# Reading the interface of a minibinder against a keratin-associated protein

The starting design is a helical minibinder of 91 residues that rests mainly on loops of its target, keratin-associated protein 9-7-like isoform X2 from Pieridae. The target sequence may represent one domain of that protein. All structures and outcomes here are computed predictions, and none has been measured.

Target sequence: MKKSCTAKCKGNDCRSYCYGSMSTAMAVGFNSTAKVKGDLSSVECFGPFCKSSCNGRACHSKCNAGACLTLSEGAYAISNCHGHKCRSNCTGEFCEAICSGTSCLAECHSKRCTAWCSGIACEAVCKGRRCRIKENQAGKVKANSATNVGEQQFQRISKRTKF

Starting design: NEKERKKKIKKLIKRMKKFYKLLPKFYEHMVLSGGPLSKKQAKIRDKNVKEIVKELKELGEYDLAKSLDGVSDTDLAIVLVYDIVEPLEEQ

Here is the predicted structure of the unmutated complex.
């Protein structure tokens, strides 16, 4: 089945869901939710406490505004959040979790995943064989990490800030 | 004196939670109009923020009061919850 789908909603607590390869969903509103499932699918939400999630190979999930949450699951999936105390989480081989904002959290799971954060007191966490934490470009506060050059070690991360 | 301080904090938290309940509608207006808060909403926002800042300063919570300085209308809800109410409840 190759049929793609497009969904959008505007309003508080609105929900936008779409399933299929290359599907897109968008939600705009306070506490809104957007979800997609399908390879190469894309999802984005805007609003305080909004949530976006995608499931599929190389899917992209983005959220914007404070305390927003973005999740992605799939090989090469990308999660990217922008906002104060936002959270970005990905699971899948080679996935990437990115956050930008004060006290944001980016967390990735699975082999060779990458986590990266930018912002004062941000935290990047990676869990998986040969996972990486990219350096915070703002240069202010870095997540603690334990990196082993051997191929069999689990990379450790900073637990400096708690939510 | 400590009992009076705790009572004032409790009342302030209740006021902040009541104000918080208005913020989804404020955000909805900005989304639907594509612009700023209405004049009426901005007056309500300004009055509540001013009163909250004043009460925080009277309690000696100058750092918490400063967190409201220059806060955007899209961040106001998050700042109230995580930067002010939560720290006050932990006391």
């Amino acid at each position: 089945m190759k049929k793609s789908c497009t969904a959008k909603c505007k309003g508080n607590d609105c929900r936008s869901y779409c399933y299929g390869s290359m599907s897109t969903a968008m939600a705009v509103g306070f506490n809104s939710t957007a979800k997609v499932k399908g390879d190469l699918s894309s999802v984005e939400c805007f609003g305080p406490f909004c949530k976006s999630s995608c499931n599929g190979r190389a899917c992209h999930s983005k959220c914007n505004a404070g305390a927003c949450l973005t999740l992605s699951e799939g090989a090469y999936a990308i999660s990217n959040c922008h906002g104060h105390k936002c959270r970005s989480n990905c699971t899948g081989e080679f996935c990437e979790a990115i956050c930008s904002g004060t006290s944001c959290l980016a967390e990735c799971h699975s082999k060779r995943c990458t986590a990266w954060c930018s912002g004062i007191a941000c935290e990047a966490v990676c869990k998986g064989r040969r996972c990486r934490i990219k350096e915070n470009q703002a240069g202010k506060v870095k997540a603690n990490s334990a990196t082993n050059v051997g191929e069999q070690q689990f990379q450790r991360i900073s637990k400096r800030t708690k939510f | 004196n400590e009992k009076e301080r705790k009572k004032k904090i409790k009342k302030l938290i209740k006021r902040m939670k009541k104000f918080y309940k208005l913020l989804p509608k404020f955000y909805e207006h900005m989304v639907l109009s594509g612009g700023p808060l209405s004049k009426k909403q901005a007056k309500i926002r300004d009055k509540n923020v001013k009163e909250i800042v004043k009460e925080l300063k009277e309690l000696g919570e100058y750092d918490l009061a400063k967190s409201l300085d220059g806060v955007s209308d899209t961040d106001l809800a998050i700042v109230l919850v995580y930067d002010i109410v939560e720290p006050l409840e932990e006391q």

Two binder helices form the interface. On helix 1, Tyr20, Pro24 and Tyr27 gather around target Phe30, while Glu28 meets target Asn12 and Val31 lies against target Lys10 and Val28. On helix 4, Ala77 also touches Phe30, and Ile78 sits among target Pro48, Phe49, Gly66, Ala67 and His84. Further along, binder Tyr82 leans on target Phe49 and Lys85, and binder Asp83 hydrogen-bonds to His84.

Each variant carries one mutation and is compared with the parent, meaning the best design so far.

## The surface around target Phe30 and Phe49

Problem: What does Ile78Pro do near the start of binder helix 4?

Solution: Predicted binding is greatly improved, and this variant becomes the parent. Proline keeps isoleucine's contacts with target Pro48, Phe49, Gly66 and Ala67, giving up only His84. Its compact ring may fit these loops better than a projecting side chain. Proline also restricts the backbone, and helices tolerate it more readily near their start than in the middle.

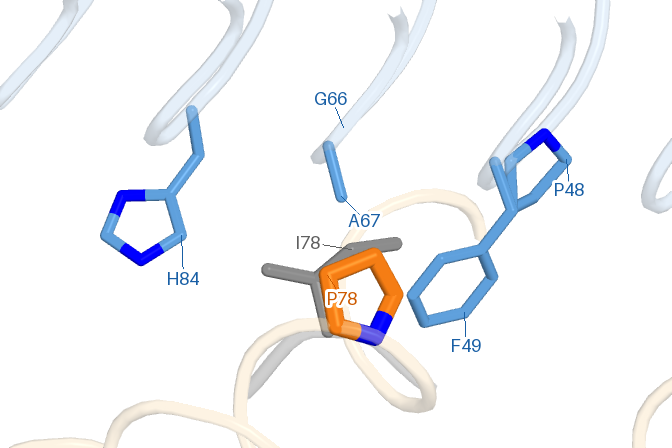
Ile78Pro is shown with the old side chain in gray, the new one in orange, and target Pro48, Phe49, Gly66, Ala67 and His84 in blue. Here and below, any dashes link polar atoms that lie close in one sampled model; only those that persist from model to model count as bonds in the text.

Problem: How does Tyr20Lys, on binder helix 1, compare with the parent?

Solution: It is expected to be a weaker binder, so tyrosine stays. Tyr20 lies against target Phe30 and Phe49, whereas lysine finds no lasting contact. A flexible, charged side chain is probably a poor substitute for a ring beside two phenylalanines.

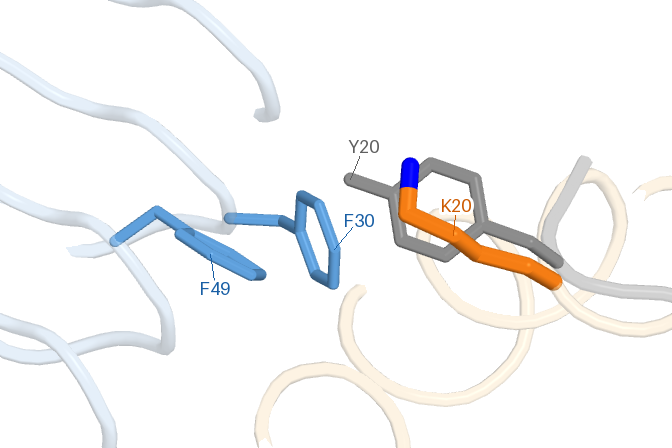
Tyr20Lys is shown beside target Phe30 and Phe49.

Problem: What follows when Tyr27Phe removes a hydroxyl from binder helix 1?

Solution: Predicted binding is improved, and Phe27 is carried forward. The ring still touches target Gly29, Phe30, Gly47 and Pro48, and now reaches Phe46 too. It may settle a little differently on this largely nonpolar patch without the hydroxyl, though the added contact need not be the cause of the gain.

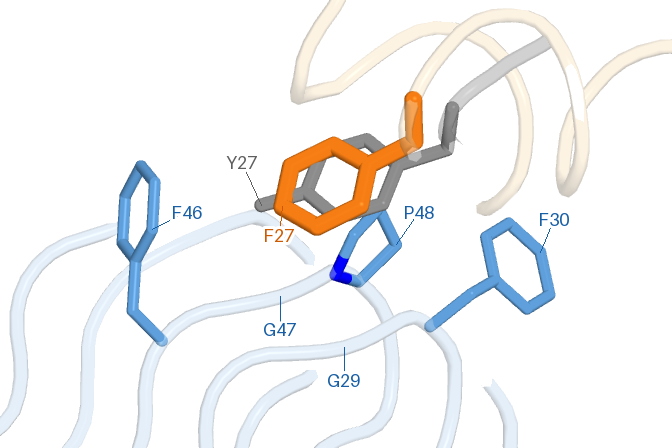
Tyr27Phe appears with target Gly29, Phe30, Phe46, Gly47 and Pro48.

Problem: What about Phe27His, which puts a smaller, polar ring in the same place?

Solution: This mutation reduces predicted binding, and the parent stands. Histidine retains target Gly29, Phe30 and Pro48 but loses Phe46 and Gly47. Elsewhere, binder Asp75 stops resting against target His84. Whether these losses cause the decline is uncertain.

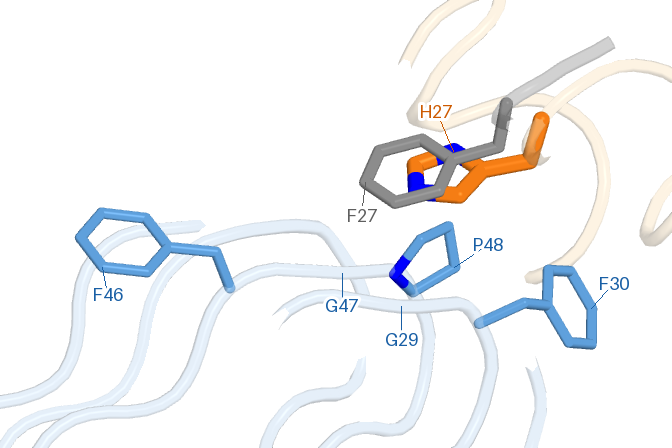
Phe27His appears with target Gly29, Phe30, Phe46, Gly47 and Pro48.

## Helix 4 and the target loops at Gly66 and His84

Problem: Asp75Gln replaces an acid with a longer, neutral amide at the start of binder helix 4. What is the effect?

Solution: Predicted binding is essentially unchanged, and Asp75 remains. Both residues hydrogen-bond to the backbone of target Gly66 and His84 and lie against His84. The variant also gains a contact between binder Glu28 and target Asn12. Hydrogen bonds to backbone do not require a charge, which may explain why either residue serves.

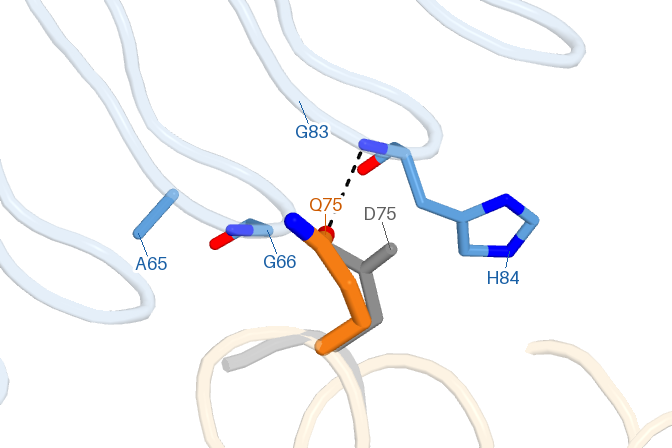
Asp75Gln is drawn with target Ala65, Gly66, Gly83 and His84.

Problem: How does the same exchange fare further along the helix, as Asp83Gln?

Solution: Predicted binding is sharply reduced, so the parent keeps Asp83. The aspartate makes a hydrogen bond to target His84 and a salt bridge with target Lys85. Glutamine makes neither and merely touches His84. With a positive partner in reach, the negative charge appears to matter here in a way it does not at position 75.

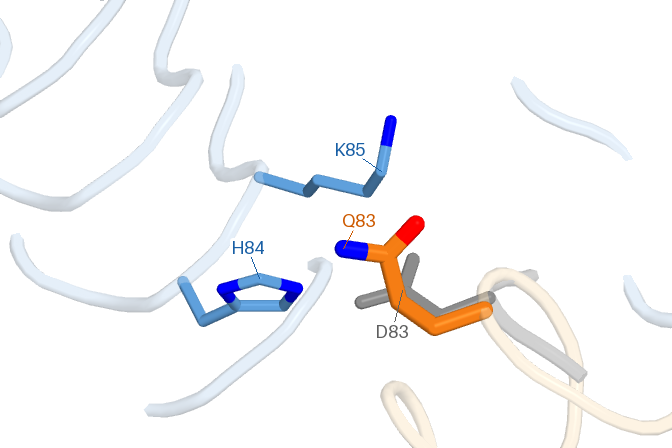
Asp83Gln is drawn with target His84 and Lys85.

Problem: What happens when Pro78Leu places a longer aliphatic side chain on binder helix 4?

Solution: The variant is expected to be a much weaker binder and is set aside. Proline nestles against target Pro48, Phe49, Gly66 and Ala67, but with leucine the binder cannot be placed reliably, so there are no new contacts to interpret. Extra bulk or lost backbone restraint could be responsible.

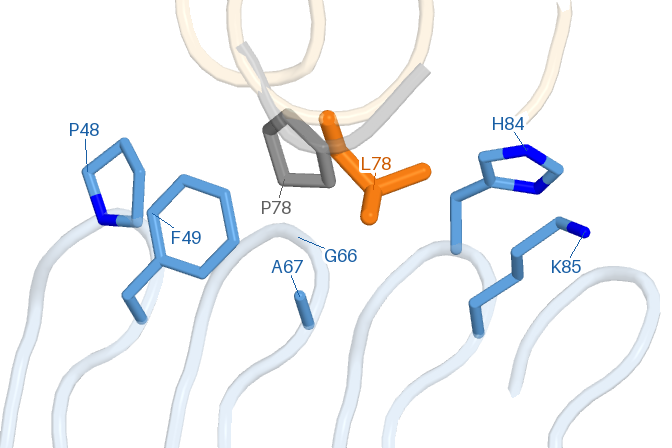
Pro78Leu is shown with target Pro48, Phe49, Gly66, Ala67, His84 and Lys85.

Problem: How does an aromatic ring do there, in Pro78Tyr?

Solution: Predicted binding again falls steeply, and Pro78 stays. Proline's four target partners give way to an uncertain binding arrangement. Although tyrosine could in principle pair with target Phe49, the site seems to prefer a small, rigid residue.

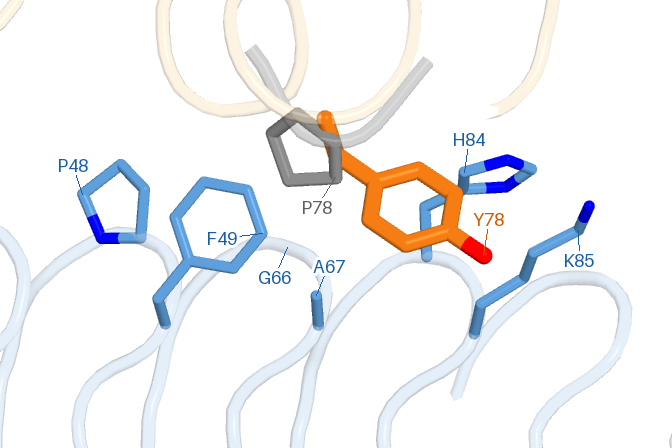
Pro78Tyr is shown with target Pro48, Phe49, Gly66, Ala67, His84 and Lys85.

## Helix 1 beside target Phe30

Problem: Phe27Glu brings a negative charge to binder helix 1. What should we expect?

Solution: Predicted binding is about the same, and the parent keeps Phe27. Glutamate touches target Phe30 and Pro48 but loses Gly29, Phe46 and Gly47. Binder Thr74 gains a contact with target Pro48, while binder Tyr20 and Asp75 lose their packing against target Phe49 and His84, respectively. These contacts do not explain why glutamate is tolerated when histidine is not, and the result warns against assuming that this position must be hydrophobic.

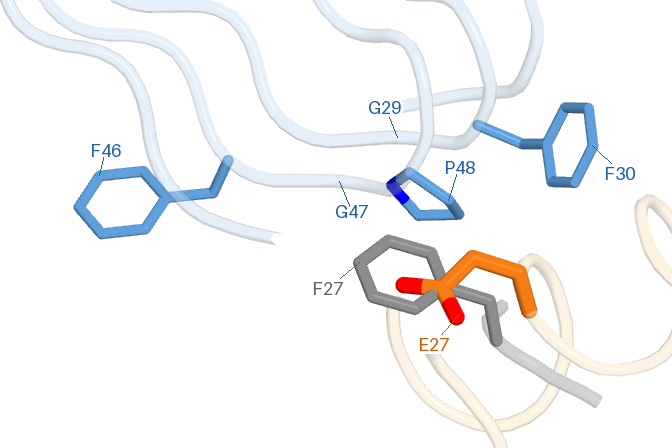
Phe27Glu appears with target Gly29, Phe30, Phe46, Gly47 and Pro48.

Problem: What does Pro24Gln do, one turn earlier in the same helix?

Solution: This variant is expected to be a stronger binder and becomes the parent. Like proline, glutamine has a backbone hydrogen bond to target Asn12 and rests on target Phe30. Nearby, binder Glu28 regains the contact with Asn12 seen in the starting design. Because position 24 keeps the same partners, the benefit may come from relieving the strain that proline tends to introduce within a helix.

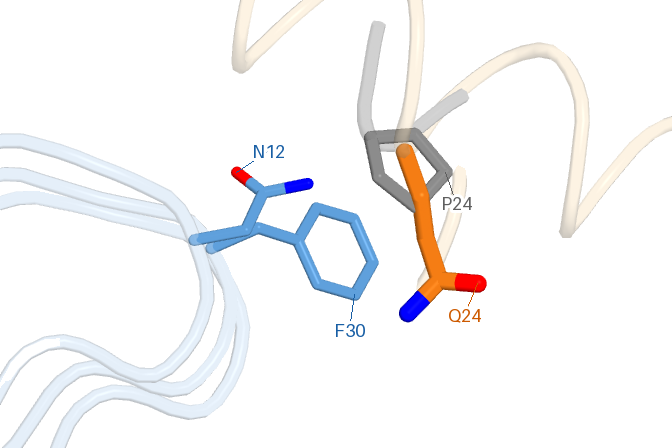
Pro24Gln is drawn with target Asn12 and Phe30.

## The contact helices and their surroundings

Problem: What comes of Glu90Ala, near the end of binder helix 4?

Solution: It leaves predicted binding much as it was and is not adopted. Neither side chain holds a contact with the target, which probably accounts for the result. A hydrogen bond from binder Glu86 to target Thr161 disappears without evident cost.

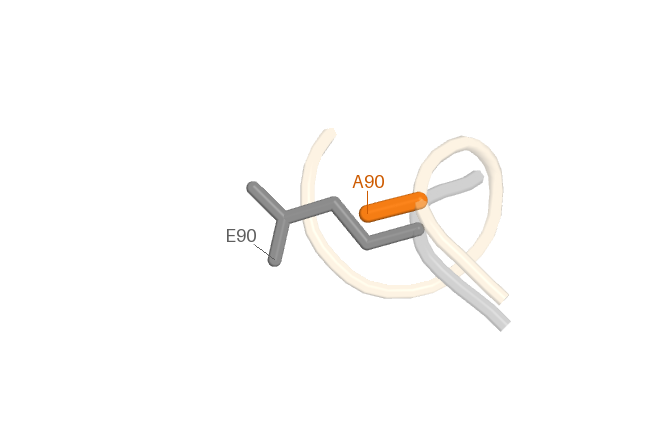
Glu90Ala is shown with no target residue close enough to draw.

Problem: Phe27Leu trades a ring for a branched hydrocarbon on binder helix 1. How does it fare?

Solution: Predicted binding is greatly reduced, so Phe27 is retained. In this parent, phenylalanine covers target Gly29, Phe30, Gly47 and Pro48, while leucine reaches only Phe30 and Pro48. The bond from binder Glu86 to target Thr161 is also lost. A flat ring can lie closely against glycines, but glutamate loses both glycine contacts without penalty in an earlier parent, so the contacts alone do not explain this drop.

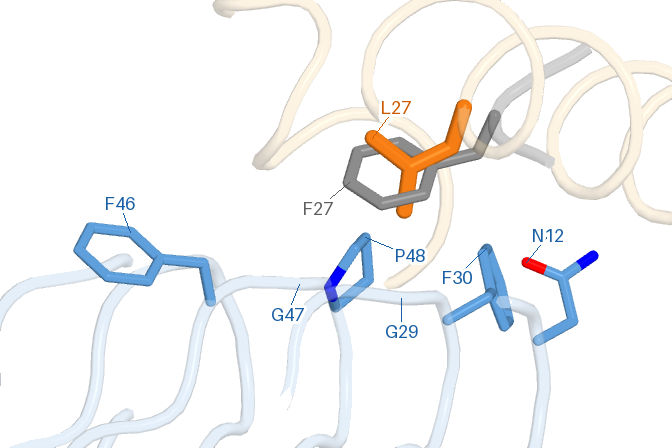
Phe27Leu appears with target Asn12, Gly29, Phe30, Phe46, Gly47 and Pro48.

Problem: What does one extra carbon do in Val49Ile, on binder helix 2?

Solution: Predicted binding is effectively unchanged, and Val49 stays. Neither residue engages the target consistently, so this conservative mutation probably has little to act on. Once more, binder Glu86 loses its hydrogen bond to target Thr161 with no clear consequence.

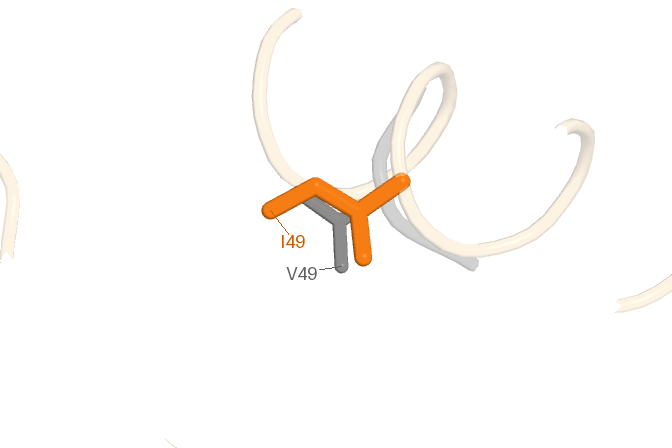
Val49Ile is shown with no target residue near enough to include.

Problem: What is the result of Tyr20Leu, which puts an aliphatic side chain on binder helix 1?

Solution: A weaker binder is expected, and the parent keeps Tyr20. Tyrosine now touches three target phenylalanines, Phe30, Phe49 and Phe163, and leucine maintains contact with none. Binder Lys17 and Val85 also lose Phe163, although binder Glu28 gains a hydrogen bond to target Asn12. Together with the lysine variant, this suggests that the site rewards the reach and flat face of an aromatic ring.

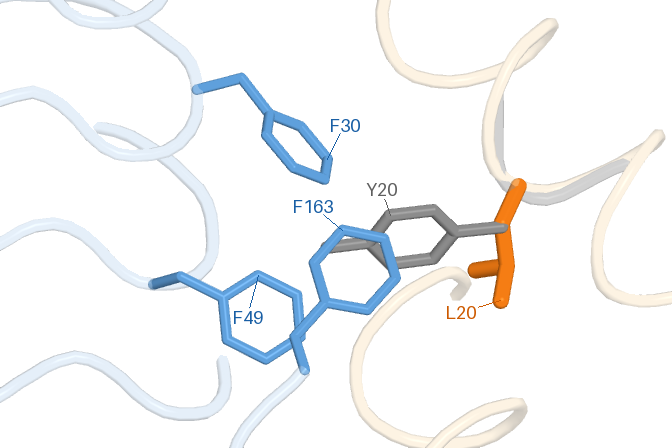
Tyr20Leu is drawn with target Phe30, Phe49 and Phe163.

Problem: What happens when Lys25Gln removes a positive charge from binder helix 1?

Solution: Predicted binding holds roughly steady, and Lys25 remains. Lysine and glutamine each only graze target Asn12, so the charge seems to contribute little. The hydrogen bond between binder Glu86 and target Thr161 again drops out.

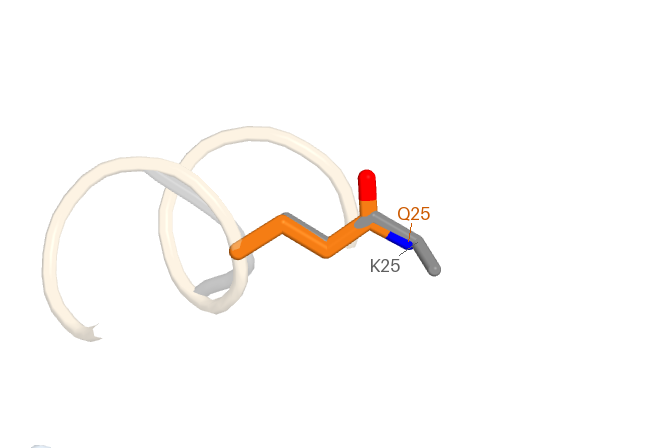
Lys25Gln is shown with no target residue within drawing distance.

Problem: Pro78Ile returns the starting residue to binder helix 4. What does it do in the present parent?

Solution: Predicted binding is reduced by a large margin, and proline is kept. Isoleucine touches the same four target residues as proline, plus His84. Elsewhere, binder Tyr20, Val79 and Val81 lose contact with target Phe163, His84 and Phe49, respectively. The bulkier residue may gain its extra contact at the expense of how the rest of the binder sits.

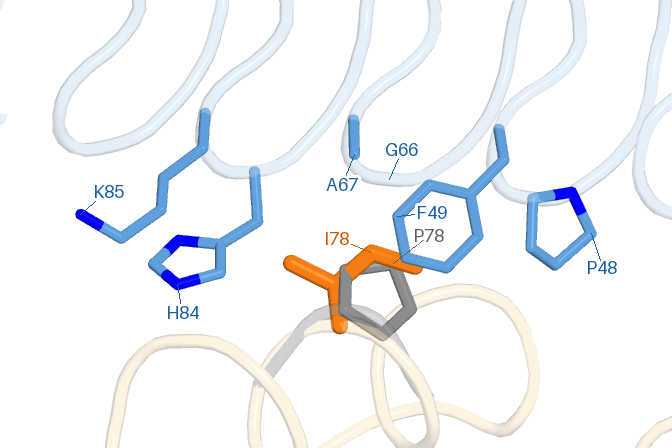
Pro78Ile is shown with target Pro48, Phe49, Gly66, Ala67, His84 and Lys85.

## The interface as a whole

The best design carries Ile78Pro, Tyr27Phe and Pro24Gln. It is expected to be a much stronger binder than the starting design, and its interface is predicted with confidence.

Final design: NEKERKKKIKKLIKRMKKFYKLLQKFFEHMVLSGGPLSKKQAKIRDKNVKEIVKELKELGEYDLAKSLDGVSDTDLAPVLVYDIVEPLEEQ

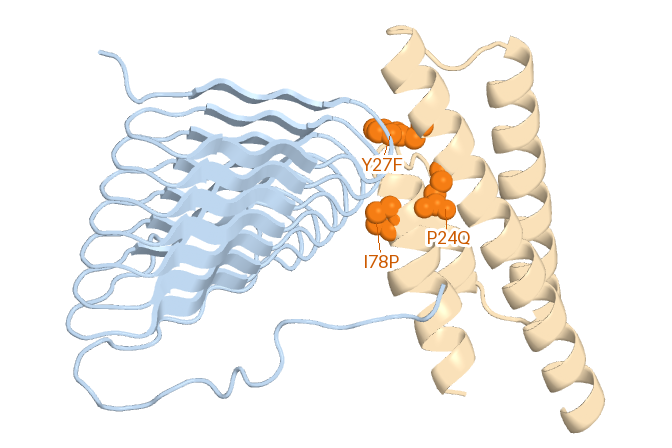
The final complex is shown with the target in pale blue, the binder in pale orange, and the side chains that differ from the start as orange spheres.

On binder helix 1, the predictions favor aromatic rings around target Phe30. Position 20 prefers tyrosine to lysine or leucine. At position 27, phenylalanine does better than tyrosine, histidine and especially leucine, though glutamate is an unexplained near-equal. Between them, position 24 prefers helix-friendly glutamine to proline.

On binder helix 4, they favor a compact, rigid proline at position 78, against target Pro48, Phe49, Gly66 and Ala67, and a negatively charged aspartate at position 83, facing target His84 and Lys85. Binder positions 25, 49, 75 and 90 each tolerate the one substitution tried. The changes the predictions most strongly discourage are a bulkier residue at 78, a neutral amide at 83 and leucine at 27.